# Reshaping a nanobody against an anti-sigma factor

The starting design was a nanobody modelled against an anti-sigma factor from Acidimicrobiia, possibly a single domain of that protein.

Target sequence: MSEHPTAESGPPQRTVGLEIPAEFRFVSMARVAAASLAAELDPAIDDLEDLRVAVNELVGILVEAAEGGTILIRMWIEERTIHVSGRCLGEWAPTEPDQLARRILDATVDHHEIGDGAFRMLTHLSAE

Starting nanobody sequence: QVQLVESGGGLVQAGGSLRLSCAASGSIFGVYRMGWYRQAPGKERELVAAIYITGTTNYADSVKGRFTISRDNAKNTVYLQMNSLKPEDTAVYYCNFRPDPRLLLPGEEDDYWGKGTPVTVSS

In silico complex, binder last:
Amino acid sequence: MSEHPTAESGPPQRTVGLEIPAEFRFVSMARVAAASLAAELDPAIDDLEDLRVAVNELVGILVEAAEGGTILIRMWIEERTIHVSGRCLGEWAPTEPDQLARRILDATVDHHEIGDGAFRMLTHLSAE
Amino acid sequence: QVQLVESGGGLVQAGGSLRLSCAASGSIFGVYRMGWYRQAPGKERELVAAIYITGTTNYADSVKGRFTISRDNAKNTVYLQMNSLKPEDTAVYYCNFRPDPRLLLPGEEDDYWGKGTPVTVSS
Repeated sequence: MSEHPTAESGPPQRTVGLEIPAEFRFVSMARVAAASLAAELDPAIDDLEDLRVAVNELVGILVEAAEGGTILIRMWIEERTIHVSGRCLGEWAPTEPDQLARRILDATVDHHEIGDGAFRMLTHLSAE
Repeated sequence: QVQLVESGGGLVQAGGSLRLSCAASGSIFGVYRMGWYRQAPGKERELVAAIYITGTTNYADSVKGRFTISRDNAKNTVYLQMNSLKPEDTAVYYCNFRPDPRLLLPGEEDDYWGKGTPVTVSS
């Protein structure tokens, strides 16, 4: 195991995993899960709404890229930062998010990364 | 098959500055931590500086106040600005990228190293 200090010092709780079919009708489950996890920090309402928008965009991108199969989604909190990641578990085709999607993500989260059938995002949750 | 490529090393006089860069030759998804290590002849490799996806940094005591690490997440590139260089900073400098283990699937690499770029500081 890597002896990376940050991995040993971070809180281990609030990790949520789900696996959904790669179909648009299941994207809402990821939104609800992310919002429910974030709500434990009593976040500002605008941050929660931004999170919902970002998760919708990112999971939707994976649904469009997937050629069947499922999407694995993992979520966790480190301090007041929520992390969300997604990966296609089956076949997928390369997909470039359009400029509108990129602008939405830039406006709603602190960092996002998309590529090779996967995404990650992280964002700070202000206290309300 | 992805390689990290360092640049910016070389010979410099004491008191001078160098800026090291390191970029991946291909796509590495989810790089959580980027860092610089150095190894002088006859010594063990030591951490110089690290920077995390969140912007948090960590520096060796010997370089605090003189070196600054930064990263460009869009370009998957890490930089090391080295100021007020001393002969003791002479070493081969290696970059290191670590993906977040929570993002990895079985069989994916969890650690990437550059081949190193030599830095010589003459007195």

Residues are numbered sequentially along each chain, without an antibody numbering scheme. The nanobody lay mainly across the target's strands. Its CDR1 reached target E113, D116 and A118 to R120, while CDR2 rested on H111 and L122. CDR3 touched R74 and W76, and its D100 and E108 formed salt bridges with target R120 and R87, respectively.

All structures were computed, and every effect on binding reflects a prediction model's judgment of the interface rather than a measurement. Each variant was made from the best design so far and compared with it.

## 1. L105R

Nanobody L105, in CDR3, leaned against target R87. Its replacement with arginine was predicted to be very harmful, and no reliable binding pose emerged. Putting one positive charge beside another may have been the problem.

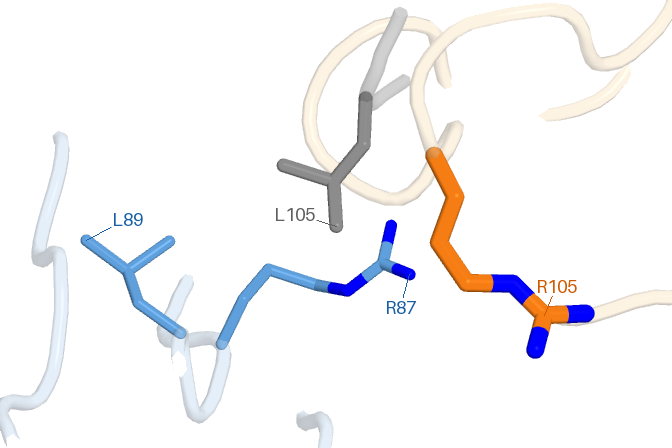
L105R overlaid on the earlier pose near target R87 and L89, with the old side chain gray, the new one orange and target residues blue. Only one of the repeated predictions is pictured each time, with dashes for its possible hydrogen bonds; the description keeps to bonds found in a majority of the models.

## 2. F29H

In CDR1, F29 lay across target E113, A118, F119 and R120. The histidine variant was far inferior by the score and could not be placed with confidence. A smaller, more polar ring probably covered this patch less well.

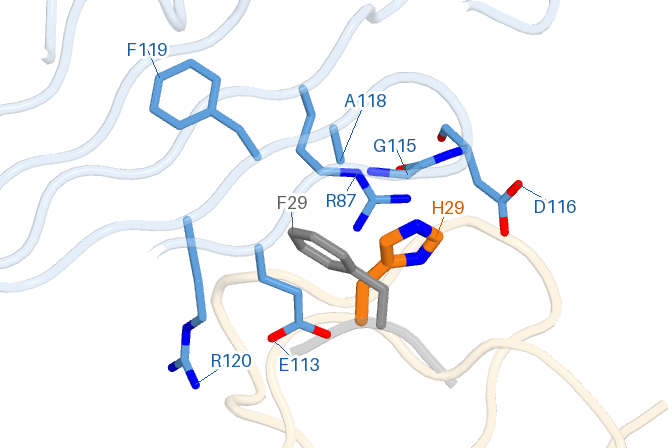
F29H overlaid on the earlier pose near target E113, A118, F119 and R120.

## 3. L103Y

CDR3 residue L103 touched target R120 and made a backbone hydrogen bond to R87. Tyrosine here was expected to reduce affinity sharply. The model found no dependable pose, perhaps because the ring needed more room than the site offered.

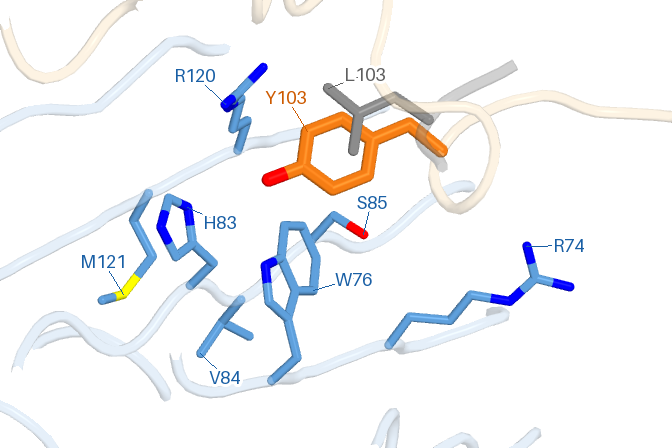
L103Y with target R74, W76, S85 and R120.

## 4. G30F

The backbone of G30, in CDR1, hydrogen-bonded to target E113. Phenylalanine was predicted to be harmless but no improvement, and it was not kept.

The pose shifted, and the new ring covered target E113, A118, F119 and R120. Nanobody F29 left F119 and R120 for R87, while I53 gained contact with R120 and L103 lost it. The added ring apparently just took over its neighbour's job.

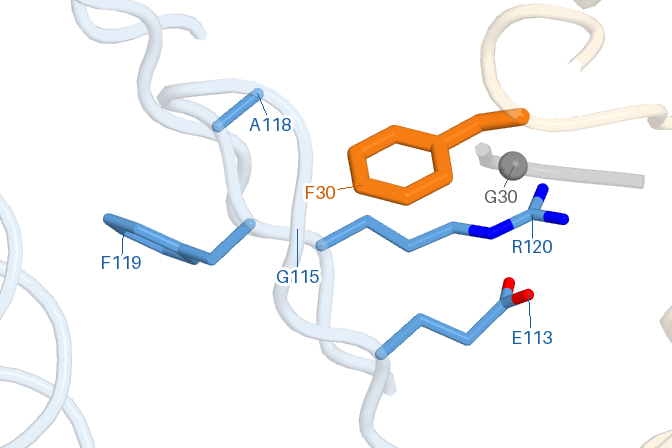
G30F with target E113, A118, F119 and R120.

## 5. L103V

This replacement shortened L103, which met target R120 and bonded through its backbone to R87. The variant was superior by the score and became the best design so far.

Valine kept the R120 contact as the pose shifted, although the backbone bond and the nanobody's E108 salt bridge to R87 disappeared. Nanobody F29 now reached target I114, Y32 reached E78, and L104 reached L72. A compact side chain may have let the loops settle more closely, consistent with the poor result for tyrosine.

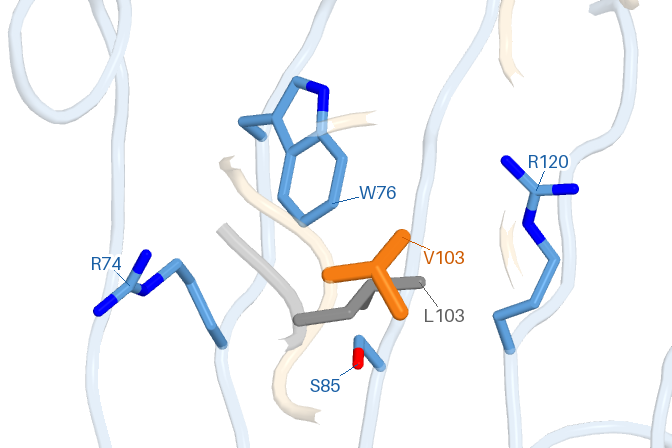
L103V with target R74, W76, S85 and R120.

## 6. L105R

With V103 in place, nanobody L105 only grazed target R87, D116 and A118. Arginine was again predicted to be very harmful, leaving the pose uncertain. So little packing was at stake that the added charge seemed the likelier cause.

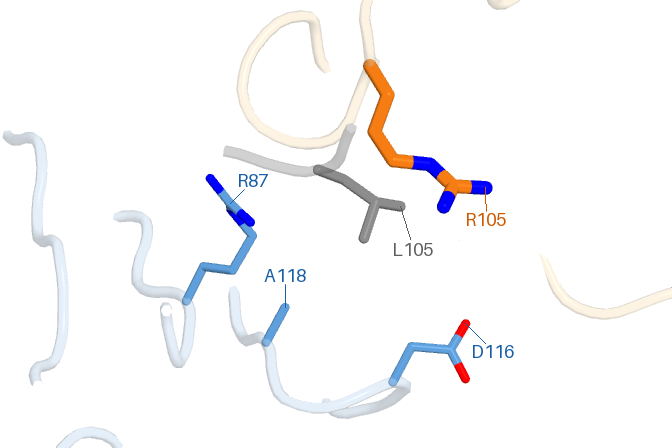
L105R overlaid on the earlier pose near target R87, D116 and A118.

## 7. P101F

P101, in CDR3, made only glancing contact with target R74. A large loss of affinity was expected with phenylalanine, and no convincing complex formed. Proline restricts the backbone, so its role may have been to shape the loop.

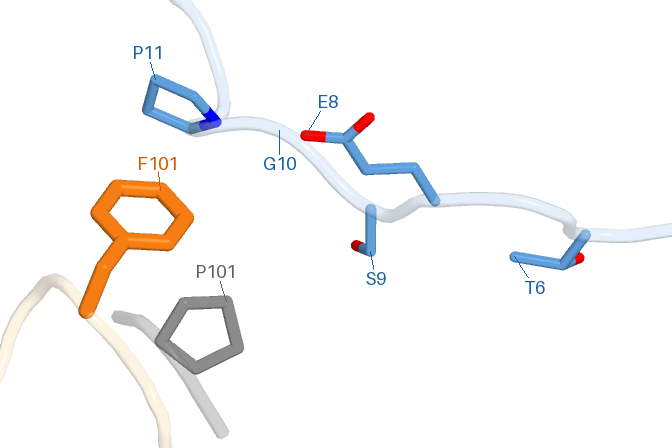
P101F with target T6 and E8 to P11.

## 8. D100E

By this stage, nanobody D100 merely brushed target W76 and R120. Glutamate preserved the charge and added one methylene group, yet it was far inferior by the score and gave no trustworthy pose. The sparse contacts did not explain this, though the shorter aspartate may have supported the turn of CDR3.

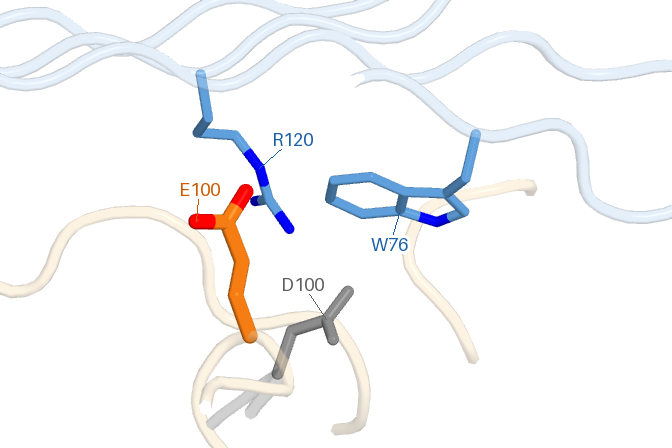
D100E overlaid on the earlier pose near target W76 and R120.

## 9. F29I

Nanobody F29 now spanned target E113, I114, A118, F119 and R120. Isoleucine was predicted to be strongly harmful, with no well-defined pose. Hydrophobicity alone was apparently insufficient without the broad face of a ring.

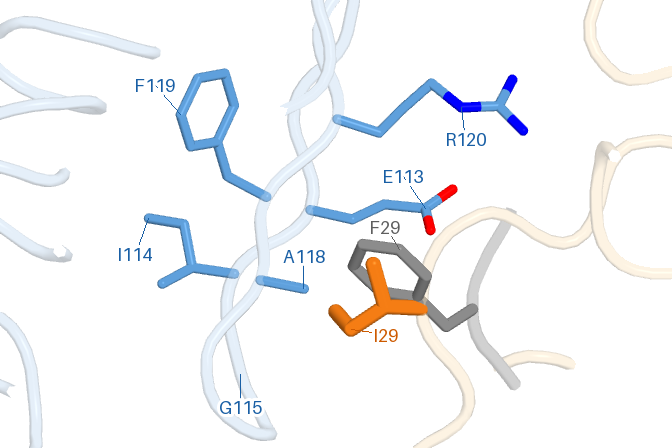
F29I with target E113, I114, A118, F119 and R120.

## 10. R102I

CDR3 residue R102 rested against target P12 and W76 and formed a salt bridge with E78. The isoleucine variant was expected to reduce affinity greatly, and its placement was unreliable. Arginine can lie along an aromatic ring while reaching a carboxylate, a combination that a short, neutral side chain probably could not replace.

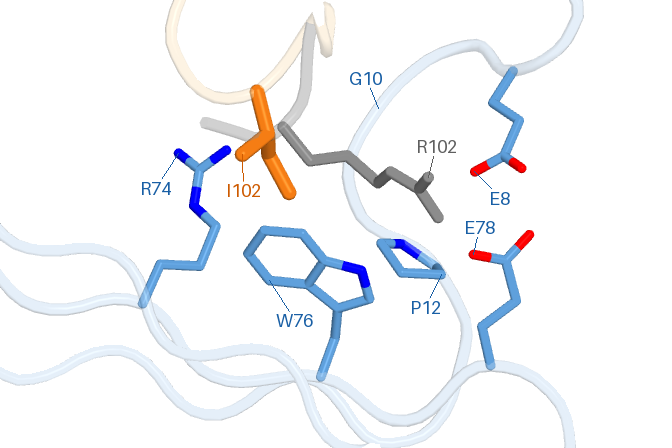
R102I overlaid on the earlier pose near target P12, W76 and E78.

## 11. R102Y+P106L

Two CDR3 residues changed together: R102, which contacted target P12, W76 and E78, and P106, which touched R87. By the score the pair was far inferior, and no pose was credible. Losing the salt bridge would fit the isoleucine result, but removing the proline could also have loosened the loop.

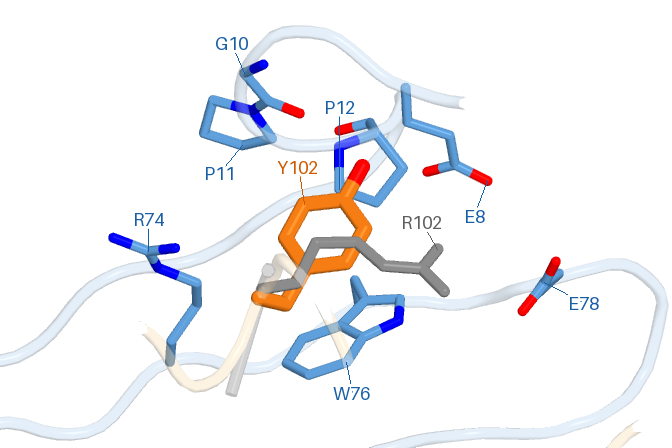
R102Y overlaid on the earlier pose near target P12, W76 and E78.

## 12. F29L

Leucine was tried in place of nanobody F29, on the target patch formed by E113, I114 and A118 to R120. The replacement was predicted to be very harmful and left the binding mode unresolved. Together with histidine and isoleucine, it suggested that this position needed a side chain that was both flat and nonpolar.

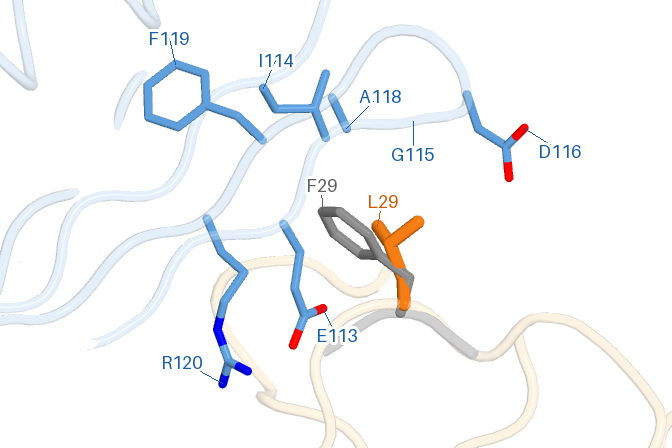
F29L overlaid on the earlier pose near target E113, I114, F119 and R120.

## 13. Y32D+D110E

Y32, in CDR1, lay against target E78 and hydrogen-bonded to it, whereas D110, in CDR3, had no persistent target contact. The pair was expected to enhance affinity and was carried forward.

Neither new residue touched the target consistently. The pose shifted, and nanobody L104 lost a backbone hydrogen bond to target R87. These contacts did not account for the gain, and neither replacement could be credited alone.

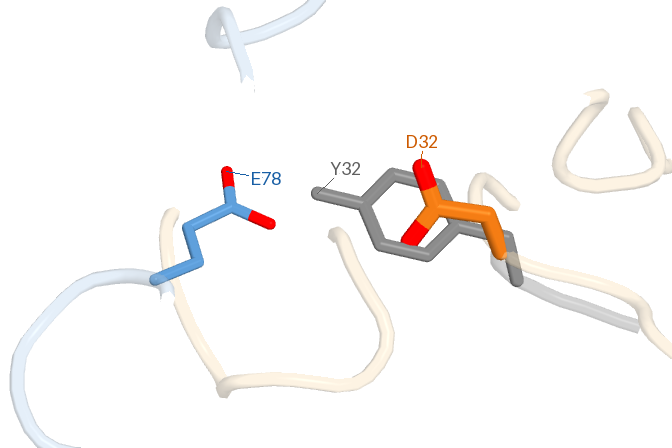
Y32D with target E78.

## 14. R98E

R98, in CDR3, made no lasting contact with the target. Reversing its charge was predicted to be helpful, and this variant became the best design so far. Glutamate made no lasting contact either, so any benefit was presumably indirect, through loop shape or longer-range electrostatics.

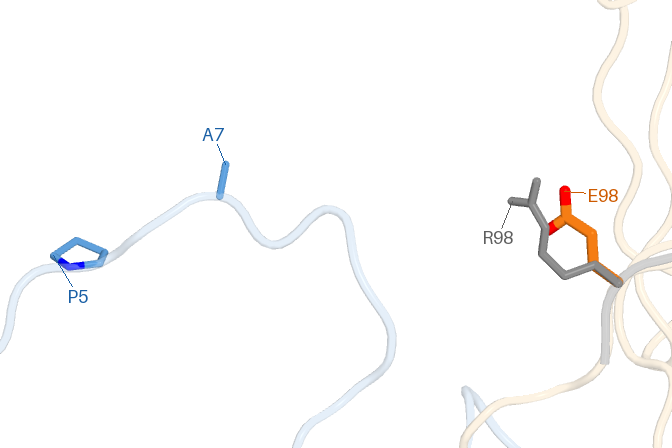
R98E with target P5 and A7.

## 15. D100K+V103I

Nanobody D100 now sat close to the like charge of target E78, and V103 nestled against W76 and R120. The double replacement was expected to reduce affinity severely, and the model could not settle on a pose.

Lysine might have complemented E78, but both changes added bulk where larger residues had already fared badly. Either could have been responsible.

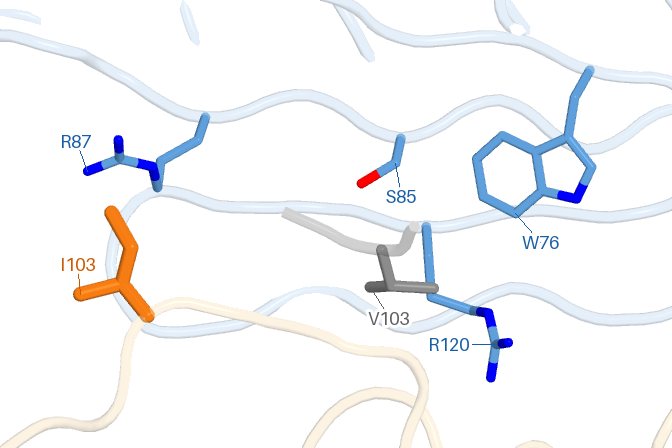
V103I overlaid on the earlier pose near target W76, S85, R87 and R120.

## 16. L104G

L104, in CDR3, covered target L72 to R74 and S85 to R87, with a backbone hydrogen bond to S85. Removing its side chain was predicted to be roughly neutral, and leucine was retained.

Glycine only skimmed R87. Nanobody R102 lost its backbone bond to target R74, while F29 gained contact with G115. Despite its extensive packing, the leucine appeared dispensable.

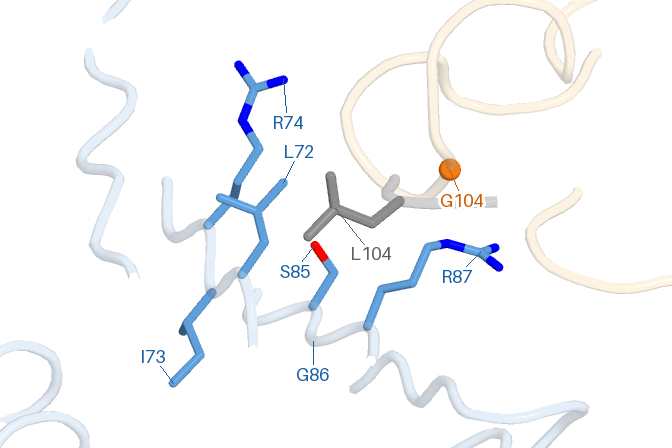
L104G with target L72 to R74 and S85 to R87.

## 17. L105R

In the design now carrying D32, E98, V103 and E110, L105 lightly touched target R87. This time arginine was predicted to be helpful, and it was kept.

R105 just brushed R87 and A118, too little to explain the reversal. Since the previous attempt, Y32D+D110E and R98E had made the nanobody more negative, which may have helped it accommodate a positive charge.

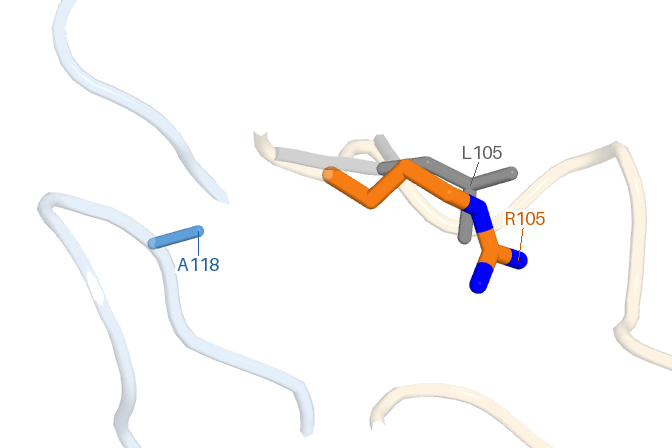
L105R with target A118.

## 18. L104P

Nanobody L104 still covered target L72 to R74 and S85 to R87 and hydrogen-bonded to S85. The proline variant was inferior by the score and was set aside.

Proline touched only R87, and the pose shifted. Nanobody R102 moved its backbone bond from target R74 to S85, which V103 now also contacted. Because glycine had shed similar packing without penalty, proline's rigid backbone was the more likely cause.

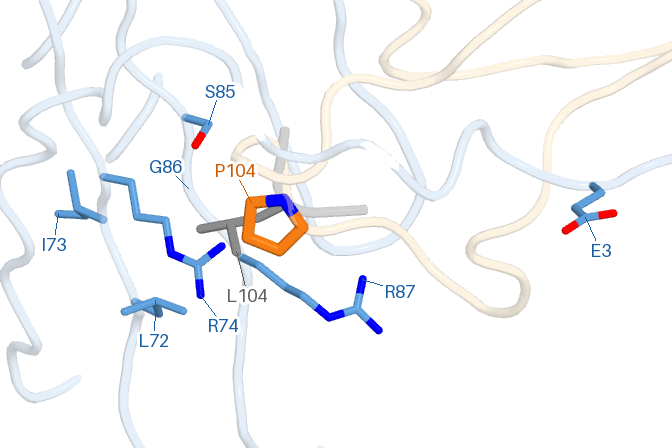
L104P with target L72 to R74 and S85 to R87.

## The final design and what the target favors

The best design overall carried Y32D+R98E+L103V+L105R+D110E. It was far superior to the start by the score, with a confidently predicted interface.

Final nanobody sequence: QVQLVESGGGLVQAGGSLRLSCAASGSIFGVDRMGWYRQAPGKERELVAAIYITGTTNYADSVKGRFTISRDNAKNTVYLQMNSLKPEDTAVYYCNFEPDPRVLRPGEEEDYWGKGTPVTVSS

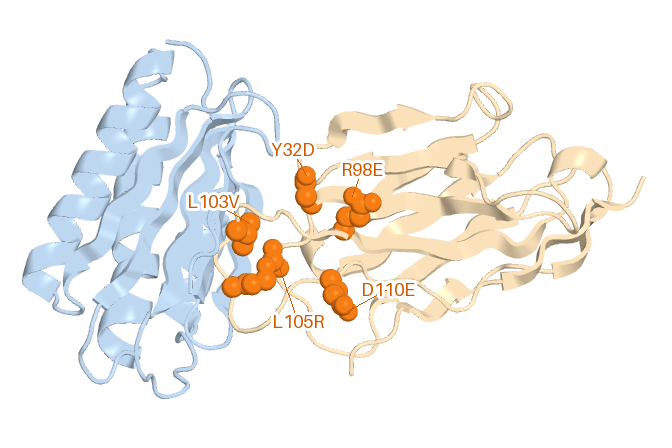
The final complex, with the target pale blue, the nanobody pale orange and the side chains that differ from the start as orange spheres.

The predictions favored two main anchors on the nanobody. One was phenylalanine at 29, spread over target E113, I114 and A118 to R120. The other was arginine at 102, which lay against W76, formed a salt bridge with E78 and hydrogen-bonded to Q13 and R74. Beside it, position 103 was best filled by a compact valine touching W76 and R120.

Nanobody L104 covered the neighbouring strands, although glycine served about as well. Further support came from backbone bonds linking nanobody G30 and V31 to target E113 and R120, and from I53 resting on H111 and L122.

The predictions argued against histidine or aliphatic residues at 29, loss of the arginine at 102, a bulky ring at 103 and proline at 104. They also favored leaving D100 and P101 alone, despite their sparse contacts. Arginine at 105 was favored only after acidic replacements away from the contact surface, so its predicted value depended on the rest of the nanobody.